# A nanobody against a Chloroflexota thioredoxin family protein

A leucine sits near the end of a helix in this thioredoxin family protein from Chloroflexota, a hydrophobic side chain with a lysine one turn before it and an arginine next door. This helix and the loop that follows form the core of the site.

Target: MTGKDRLKIDLLYFEGCPSWQEALSNLKTALLRKGVAAEIRPIRVEDEAQAAALRFNGSPSFQIDGRDWWPEERQGYPLCCRVYPTQAGLRGAPGVEMLQAKLDEILL

Starting nanobody: QVQLQESGGGLVQAGGSLRLSCAASGNTSSIDVYGWYRQAPGKEREFVAAISWSGSADYADSVKGRFTISRDNAKNTVYLQMNSLKPEDTAVYYCASDTLDYWGQGTQVTVSS

Predicted complex (target, then binder):
């Protein structure tokens, strides 16, 4: 990836869910593993109206072009924490390996 | 606005050790994760290791158990301790920032058999 064609990754988060900082570090690590330059845009979700507009699936979430990396069918978009099934068990952030696998799919 | 400078490369016999340093200067407060990469002649640059500001480390499978990444946040310096070196570790080693916007000039590591 060179020049102006960098991936633009939105990291949506709710301040009440503390794992978003770990998620950001894990994403940066996954990008380094892949050798991929990206623009990461942290987006603080402050209320339920904004969550609905962004189709926020809980904190933290990752989107490219408004599309969630792990799509879910939801009955609403409450301000809540998201749970990820990592190798270390259920966690509030995806692991580096999970993010790396998703990046592989996106870059195909 | 960020400068990265590697040092510590050289010639070493197989089984030996080297310690690389990457000194960061400039506006470094926005950088969370640093990485080490290497590029052997005729090959693509490959990931070696990464470390976050909190000390969480990640390694390529080919170096795990032999290489250790560390950092001294007070000195804005990242280290790569390379033990049990093999001829296939011969490469130019580069330090990079987490956005891949900033790279060092590289330091040559040559491992003779």
């Amino acid at each position: 990836m060179t020049g102006k064609d960098r991936l633009k990754i939105d990291l949506l988060y709710f301040e009440g869910c503390p794992s978003w900082q770990e998620a950001l570090s894990n994403l940066k690590t996954a990008l380094l593993r892949k050798g991929v330059a990206a623009e990461i845009r942290p987006i603080r979700v402050e209320d339920e109206a904004q969550a609905a507009a962004l189709r926020f699936n809980g904190s933290p979430s990752f989107q490219i072009d408004g599309r969630d990396w792990w799509p879910e069918e939801r009955q609403g978009y409450p301000l809540c924490c998201r749970v990820y099934p990592t190798q270390a068990g259920l966690r509030g952030a995806p692991g580096v390996e999970m993010l790396q696998a998703k990046l592989d799919e996106i870059l195909l | 606005q960020v400068q990265l400078q590697e040092s510590g490369g050289g010639l070493v016999q197989a089984g030996g050790s080297l310690r690389l340093s990457c000194a960061a200067s400039g506006n470094t407060s926005s950088i969370d994760v640093y990485g080490w990469y290497r590029q052997a002649p005729g090959k693509e640059r490959e990931f070696v290791a990464a470390i976050s500001w909190s000390g969480s480390a990640d390694y390529a499978d080919s170096v795990k158990g032999r290489f250790t990444i560390s950092r001294d946040n007070a000195k804005n310096t990242v280290y790569l301790q390379m033990n049990s070196l093999k001829p296939e570790d011969t490469a130019v080693y580069y330090c990079a920032s987490d956005t891949l916007d900033y790279w060092g000039q590289g330091t040559q590591v040559t491992v003779s058999s």

Every structure here, and every gain, loss or tie, is a computed estimate rather than a measurement. Numbering runs sequentially along each chain, not by an antibody scheme.

At the start, the nanobody's Val33, Tyr37, Phe47 and Leu100 surround that leucine, the target's Leu32. Its Asp58, Asp98 and Asp101 form salt bridges with the target's Arg33, Lys28 and Arg6, respectively.

## Around the target's arginines

The first step, glycine in place of Asp58 and phenylalanine in place of Tyr59, is expected to reduce affinity sharply. No reliable pose emerges. Glycine cannot keep the salt bridge to the target's Arg33, whereas Tyr59 bonded to that arginine through backbone, which phenylalanine shares. The separate effects are unknown.

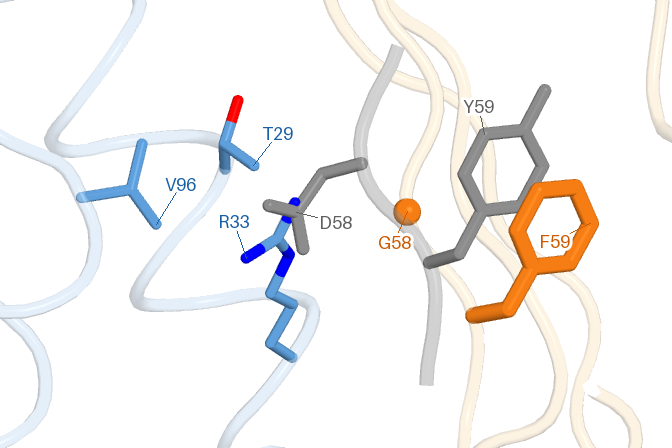
Gly58 and Phe59 near the target's Thr29 and Arg33, with old side chains gray, new ones orange and target residues blue. Each close-up shows one of several predicted models, with close polar atoms joined by dashes; the text follows the consensus of the predictions, so the two can differ.

Threonine in place of Ser52, with proline in place of Thr99, falls far behind in the prediction. Again the complex cannot be placed with confidence. Ser52 had no stable contact, but the Thr99 backbone hydrogen-bonded to the target's Arg6, and proline may distort that stretch of CDR3.

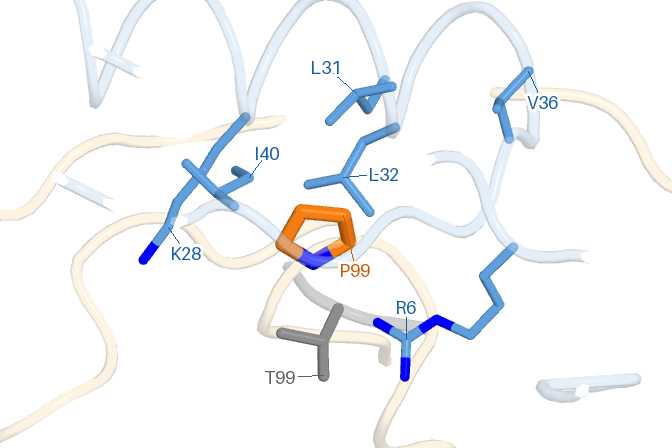
Proline in place of Thr99, near the target's Arg6 and Ile40.

Leucine in place of the nanobody's Gly35, with phenylalanine in place of Tyr59, underperforms badly in silico. The binding mode becomes uncertain. The glycine only grazed the target's Leu32, so leucine might crowd it, though Phe59 could also contribute.

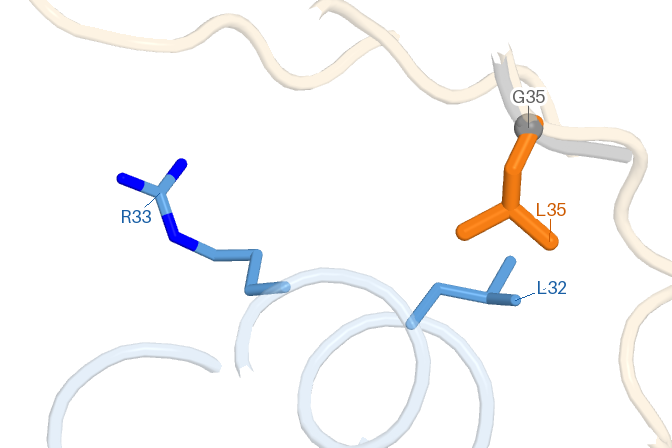
Leucine in place of the nanobody's Gly35, overlaid on the earlier pose beside the target's Leu32 and Arg33.

With tyrosine in place of Asp58 alone, the nanobody is predicted to bind much more weakly. The ring lies against the target's Thr29 and Val96, but both the salt bridge and Tyr59's backbone bond to Arg33 disappear. In this design, the new packing seems a poor exchange.

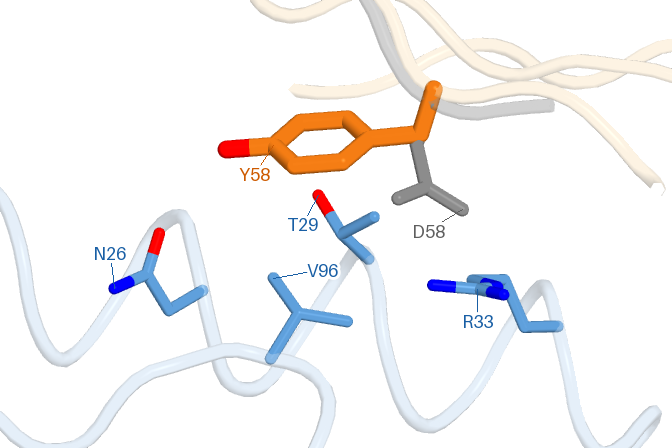
Tyrosine in place of Asp58, with the target's Thr29, Arg33 and Val96.

## The helix face and the loop beyond

Valine in place of Ala96 is expected to enhance affinity. Alanine made no lasting contact, while valine reaches the target's Leu32, plausibly filling a hydrophobic gap. The nanobody's Val33 lets go of that leucine, and Tyr37 gains a hydrogen bond to the backbone of the target's Gly35. This becomes the best design so far.

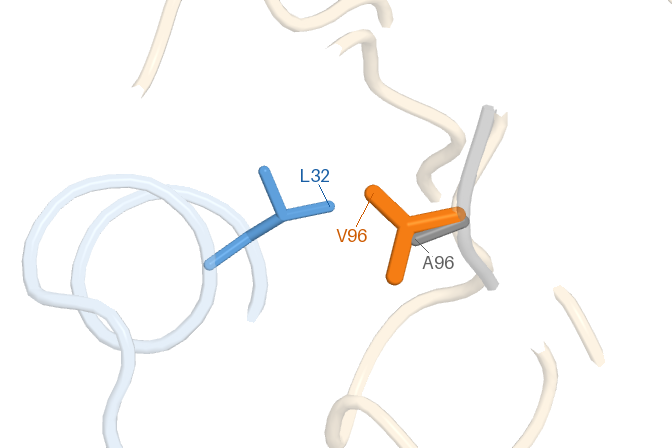
Valine in place of Ala96, beside the target's Leu32.

Lysine in place of Ser52, with glutamate in place of Asp98, comes out ahead in the prediction. Where serine only brushed the target's Ser25, the long lysine rests against it and hydrogen-bonds to Asn26. Glutamate keeps the salt bridge to Lys28, and the nanobody's Thr99 now meets the target's Ile40. Both edits carry forward, their shares unresolved.

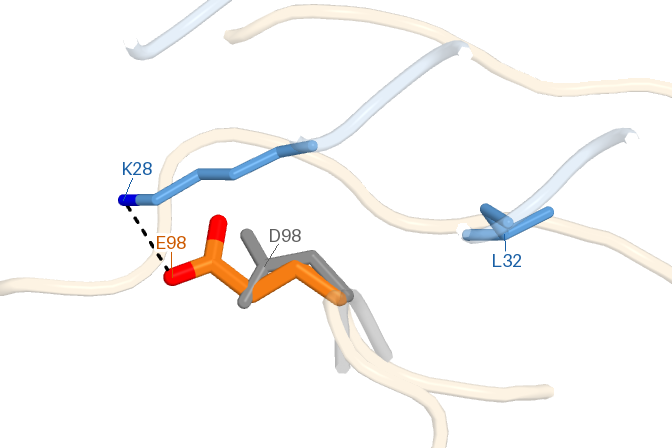
Glutamate in place of Asp98, with the target's Lys28 and Leu32.

Threonine in place of Lys52 and proline in place of Leu100 together are expected to reduce affinity greatly. Threonine misses the target's Asn26, and proline keeps contact with its Gly35 but gives up Leu32 and Val36. Either loss could matter.

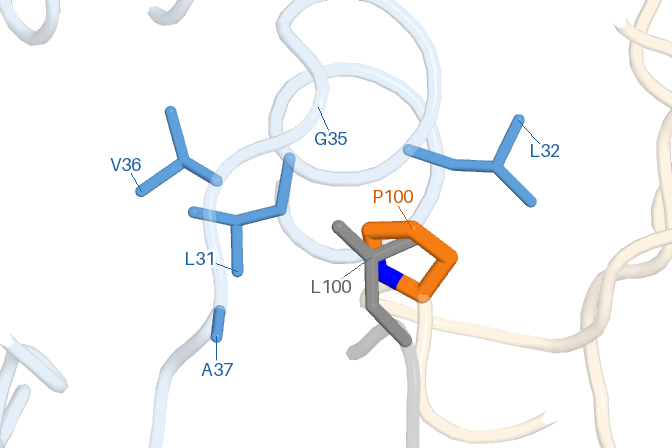
Proline in place of Leu100, by the target's Leu32, Gly35 and Val36.

Leucine in place of Thr99, with phenylalanine in place of Leu100, outperforms the best design so far in silico. Leu99 offers the target's Ile40 a more hydrophobic partner and restores the backbone bond to Arg6, which had lapsed. Phe100 covers the same target residues as before: Leu32, Gly35 and Val36. Both edits are kept.

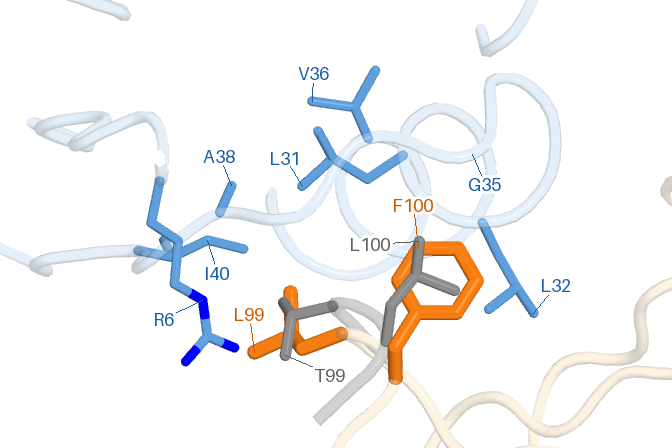
Leu99 and Phe100 replacing threonine and leucine, among the target's Arg6, Leu32, Val36 and Ile40.

Histidine in place of Lys52, with aspartate in place of Glu98, is predicted to bind far more weakly. Histidine hydrogen-bonds to the target's Ser25 instead of Asn26. The shorter aspartate loses the salt bridge to Lys28, which the nanobody's Asp32 takes up. Asp98 made that bridge in earlier designs, so length alone is an incomplete explanation.

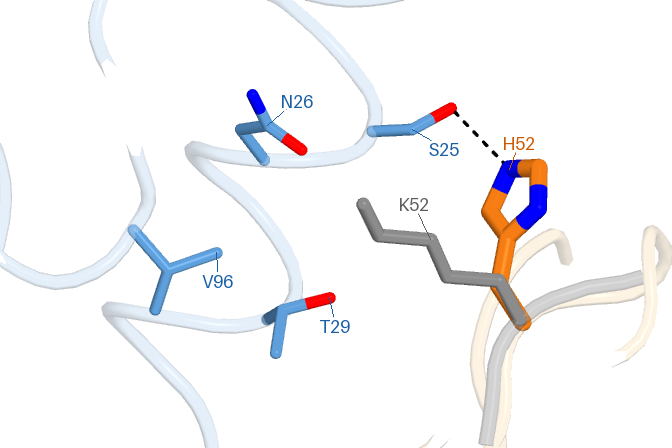
Histidine in place of Lys52, near the target's Ser25 and Asn26.

Tyrosine in place of Asp58, with isoleucine in place of Phe100, comes out about level in the prediction. Isoleucine keeps the ring's contacts and adds the target's Ala37, while tyrosine touches Thr29, Arg33 and Val96 on the target. Here Asp58 had no salt bridge left to lose, which may be why tyrosine is now tolerated. Neither edit is kept.

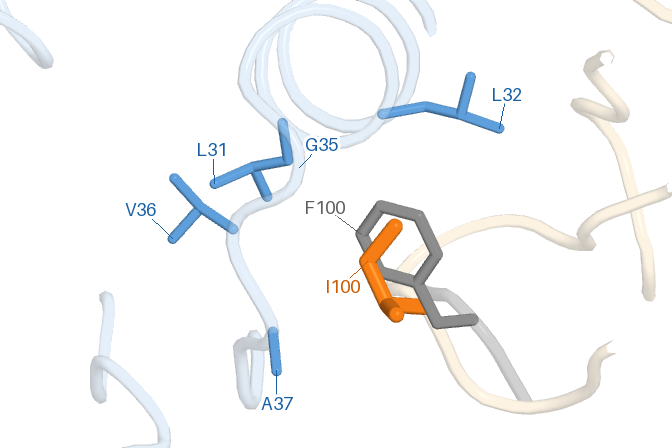
Isoleucine in place of Phe100, along the target's Leu32, Val36 and Ala37.

Leucine in place of Phe100 alone is expected to leave affinity essentially unchanged. It meets the same target residues, suggesting that the earlier paired gain came mainly from Leu99. Phe100 stays.

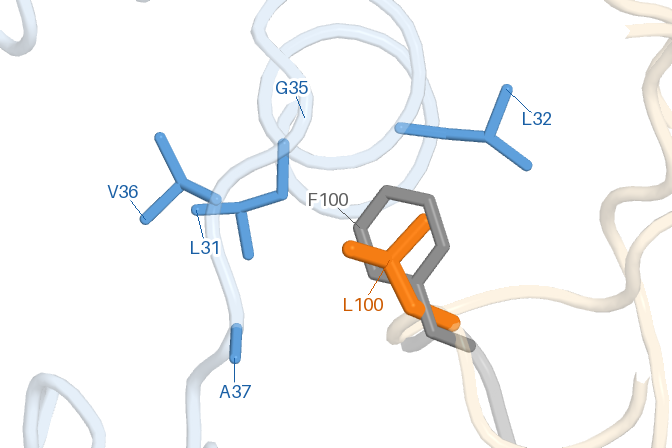
Leucine in place of Phe100, with the target's Leu32, Gly35 and Val36.

## The polar stretch of the helix

Tyrosine in place of Asp32, with glycine in place of Glu98, underperforms severely in silico. No dependable pose remains. The edits remove the carboxylates that hydrogen-bonded to the target's Ser25 and paired with its Lys28, probably leaving that lysine without a nearby countercharge.

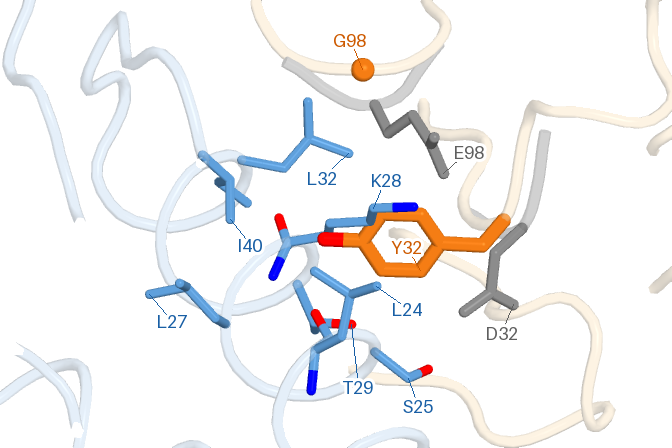
Tyr32 and Gly98 replacing aspartate and glutamate, overlaid on the earlier pose near the target's Ser25 and Lys28.

Serine in place of Lys52 and alanine in place of the nanobody's Val96 come out behind in the prediction. These reversions give up the bond to the target's Asn26, valine's contact with Leu32 and Tyr37's bond to the target's Gly35. Asp58 regains its salt bridge to Arg33, apparently without making up the difference.

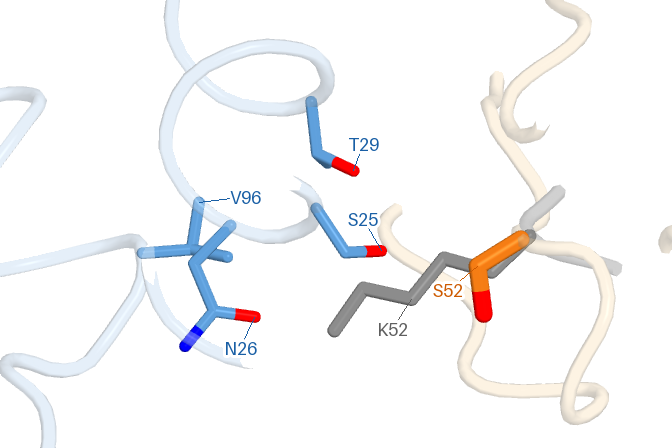
Serine in place of Lys52, near the target's Ser25 and Asn26.

Asparagine in place of Val33, with serine in place of Lys52, is expected to reduce affinity substantially. Asparagine trades contact with the target's Lys28 for a hydrogen bond to the Ser25 backbone, and serine falls short of Asn26. The nanobody's Asp32 also loses its bond to Ser25, and Tyr37 its packing against Leu32.

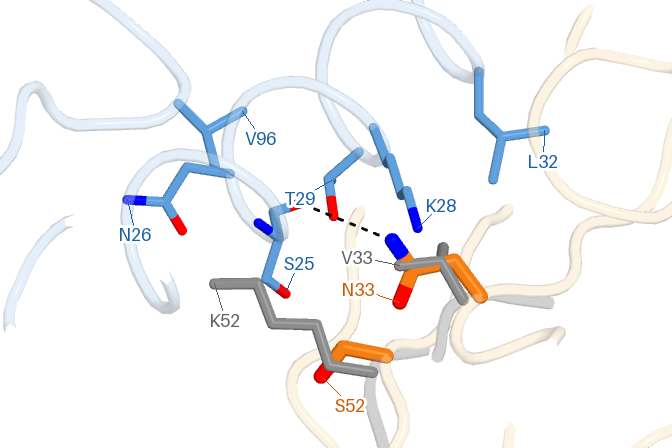
Asn33 and Ser52 replacing valine and lysine, facing the target's Ser25, Asn26 and Lys28.

With leucine in place of Lys52 and histidine in place of Phe100, the design is predicted to bind much more weakly. Leucine touches the target's Thr29 but has no polar tip for Asn26. Histidine keeps the ring's contacts and bonds to the backbone of the target's Leu31, though it may be too polar for this patch.

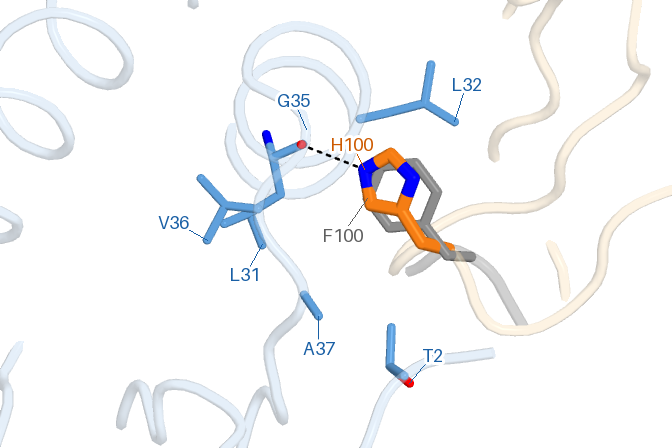
Histidine in place of Phe100, beside the target's Leu31, Leu32 and Val36.

Tyrosine in place of Lys52, with no other edit, lands far behind in the prediction. It hydrogen-bonds to the target's Thr29, abandoning Ser25 and Asn26. The nanobody's Asp32 loses Ser25 too, and Tyr37 no longer leans on Leu32. The flexible lysine seems to fit this polar surface without displacing its neighbours.

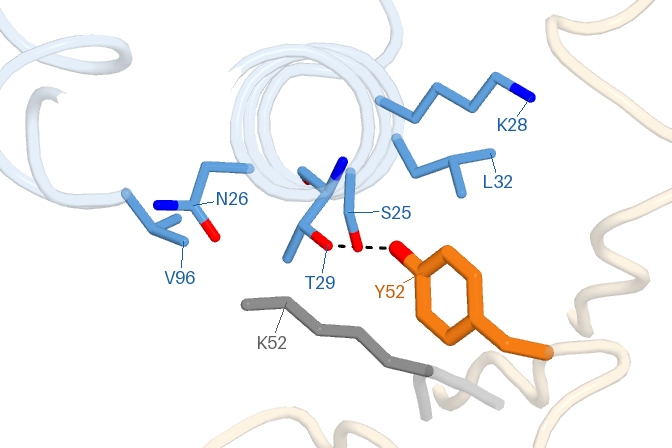
Tyrosine in place of Lys52, with the target's Ser25, Asn26 and Thr29.

## Beside Arg33 and Leu32

Glycine in place of Tyr59 performs about equally in silico. The bond to the target's Arg33 survives, as it needs only backbone. The nanobody's Asp58 and Asp61 gain salt bridges to that arginine, while Tyr37 loses its packing with Leu32. The edit is not kept.

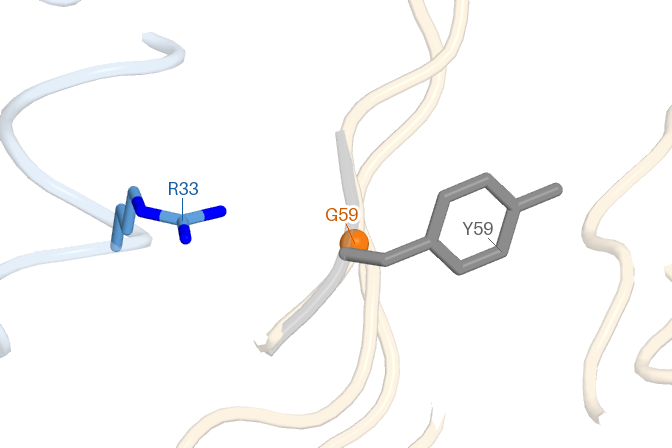
Glycine in place of Tyr59, beside the target's Arg33.

Arginine in place of Tyr34, with phenylalanine in place of the nanobody's Val96, is expected to reduce affinity by a wide margin. Arginine finds no stable partner, where tyrosine had grazed the target's Leu32. Phenylalanine still touches that leucine, but Glu98 loses its packing against Lys28. Crowding is possible, though the contacts do not settle the cause.

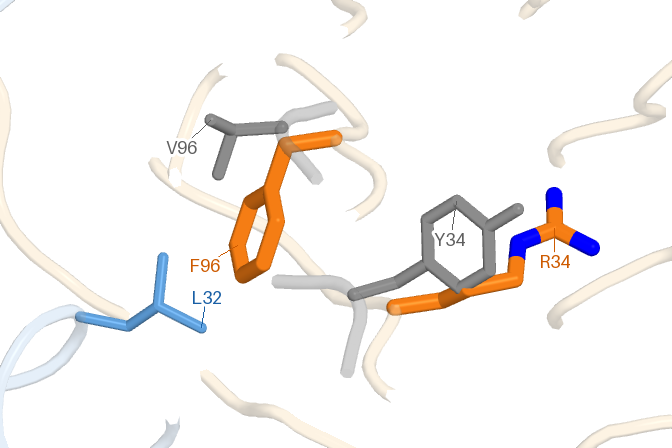
Phe96 and Arg34 replacing valine and tyrosine, around the target's Leu32.

## What the target asks of a binder

The best design overall carries Lys52, Val96, Glu98, Leu99 and Phe100, and is predicted to bind far more tightly than the start, in a confidently modelled pose.

Final nanobody: QVQLQESGGGLVQAGGSLRLSCAASGNTSSIDVYGWYRQAPGKEREFVAAIKWSGSADYADSVKGRFTISRDNAKNTVYLQMNSLKPEDTAVYYCVSELFDYWGQGTQVTVSS

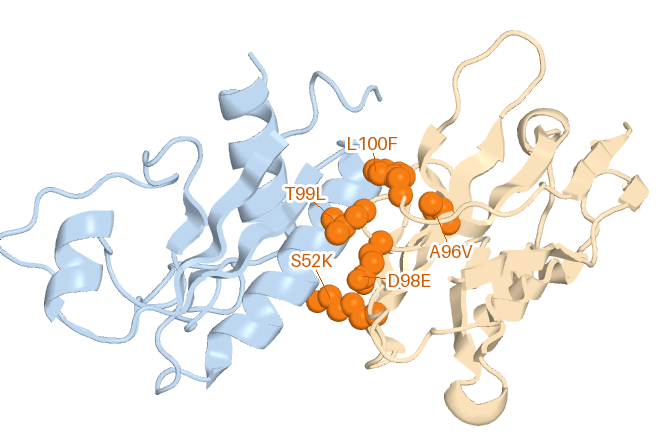
The whole final complex, with the target pale blue, the nanobody pale orange and changed side chains as orange spheres.

The predictions favor a hydrophobic enclosure for the target's Leu32, built from the nanobody's Tyr37, Phe47, a compact valine at 96, and phenylalanine or leucine at 100. Leucine at 99 suits the target's Ile40 while its backbone bonds to Arg6.

Along the helix, they favor lysine at 52 reaching the target's Asn26, aspartate at 32 for Ser25, and valine at 33 with an acid at 98 for Lys28. The target's Arg33 is held through the backbone at 59, and added salt bridges to it do not guarantee a predicted gain.

The clearest things to avoid are tyrosine at 52 and edits that strip Arg33 of its polar partners. On the weaker evidence of paired edits, the predictions also disfavor other replacements for Lys52, proline at 99 or 100, bulky residues at 35 or 96, and removing the acids near the target's Lys28.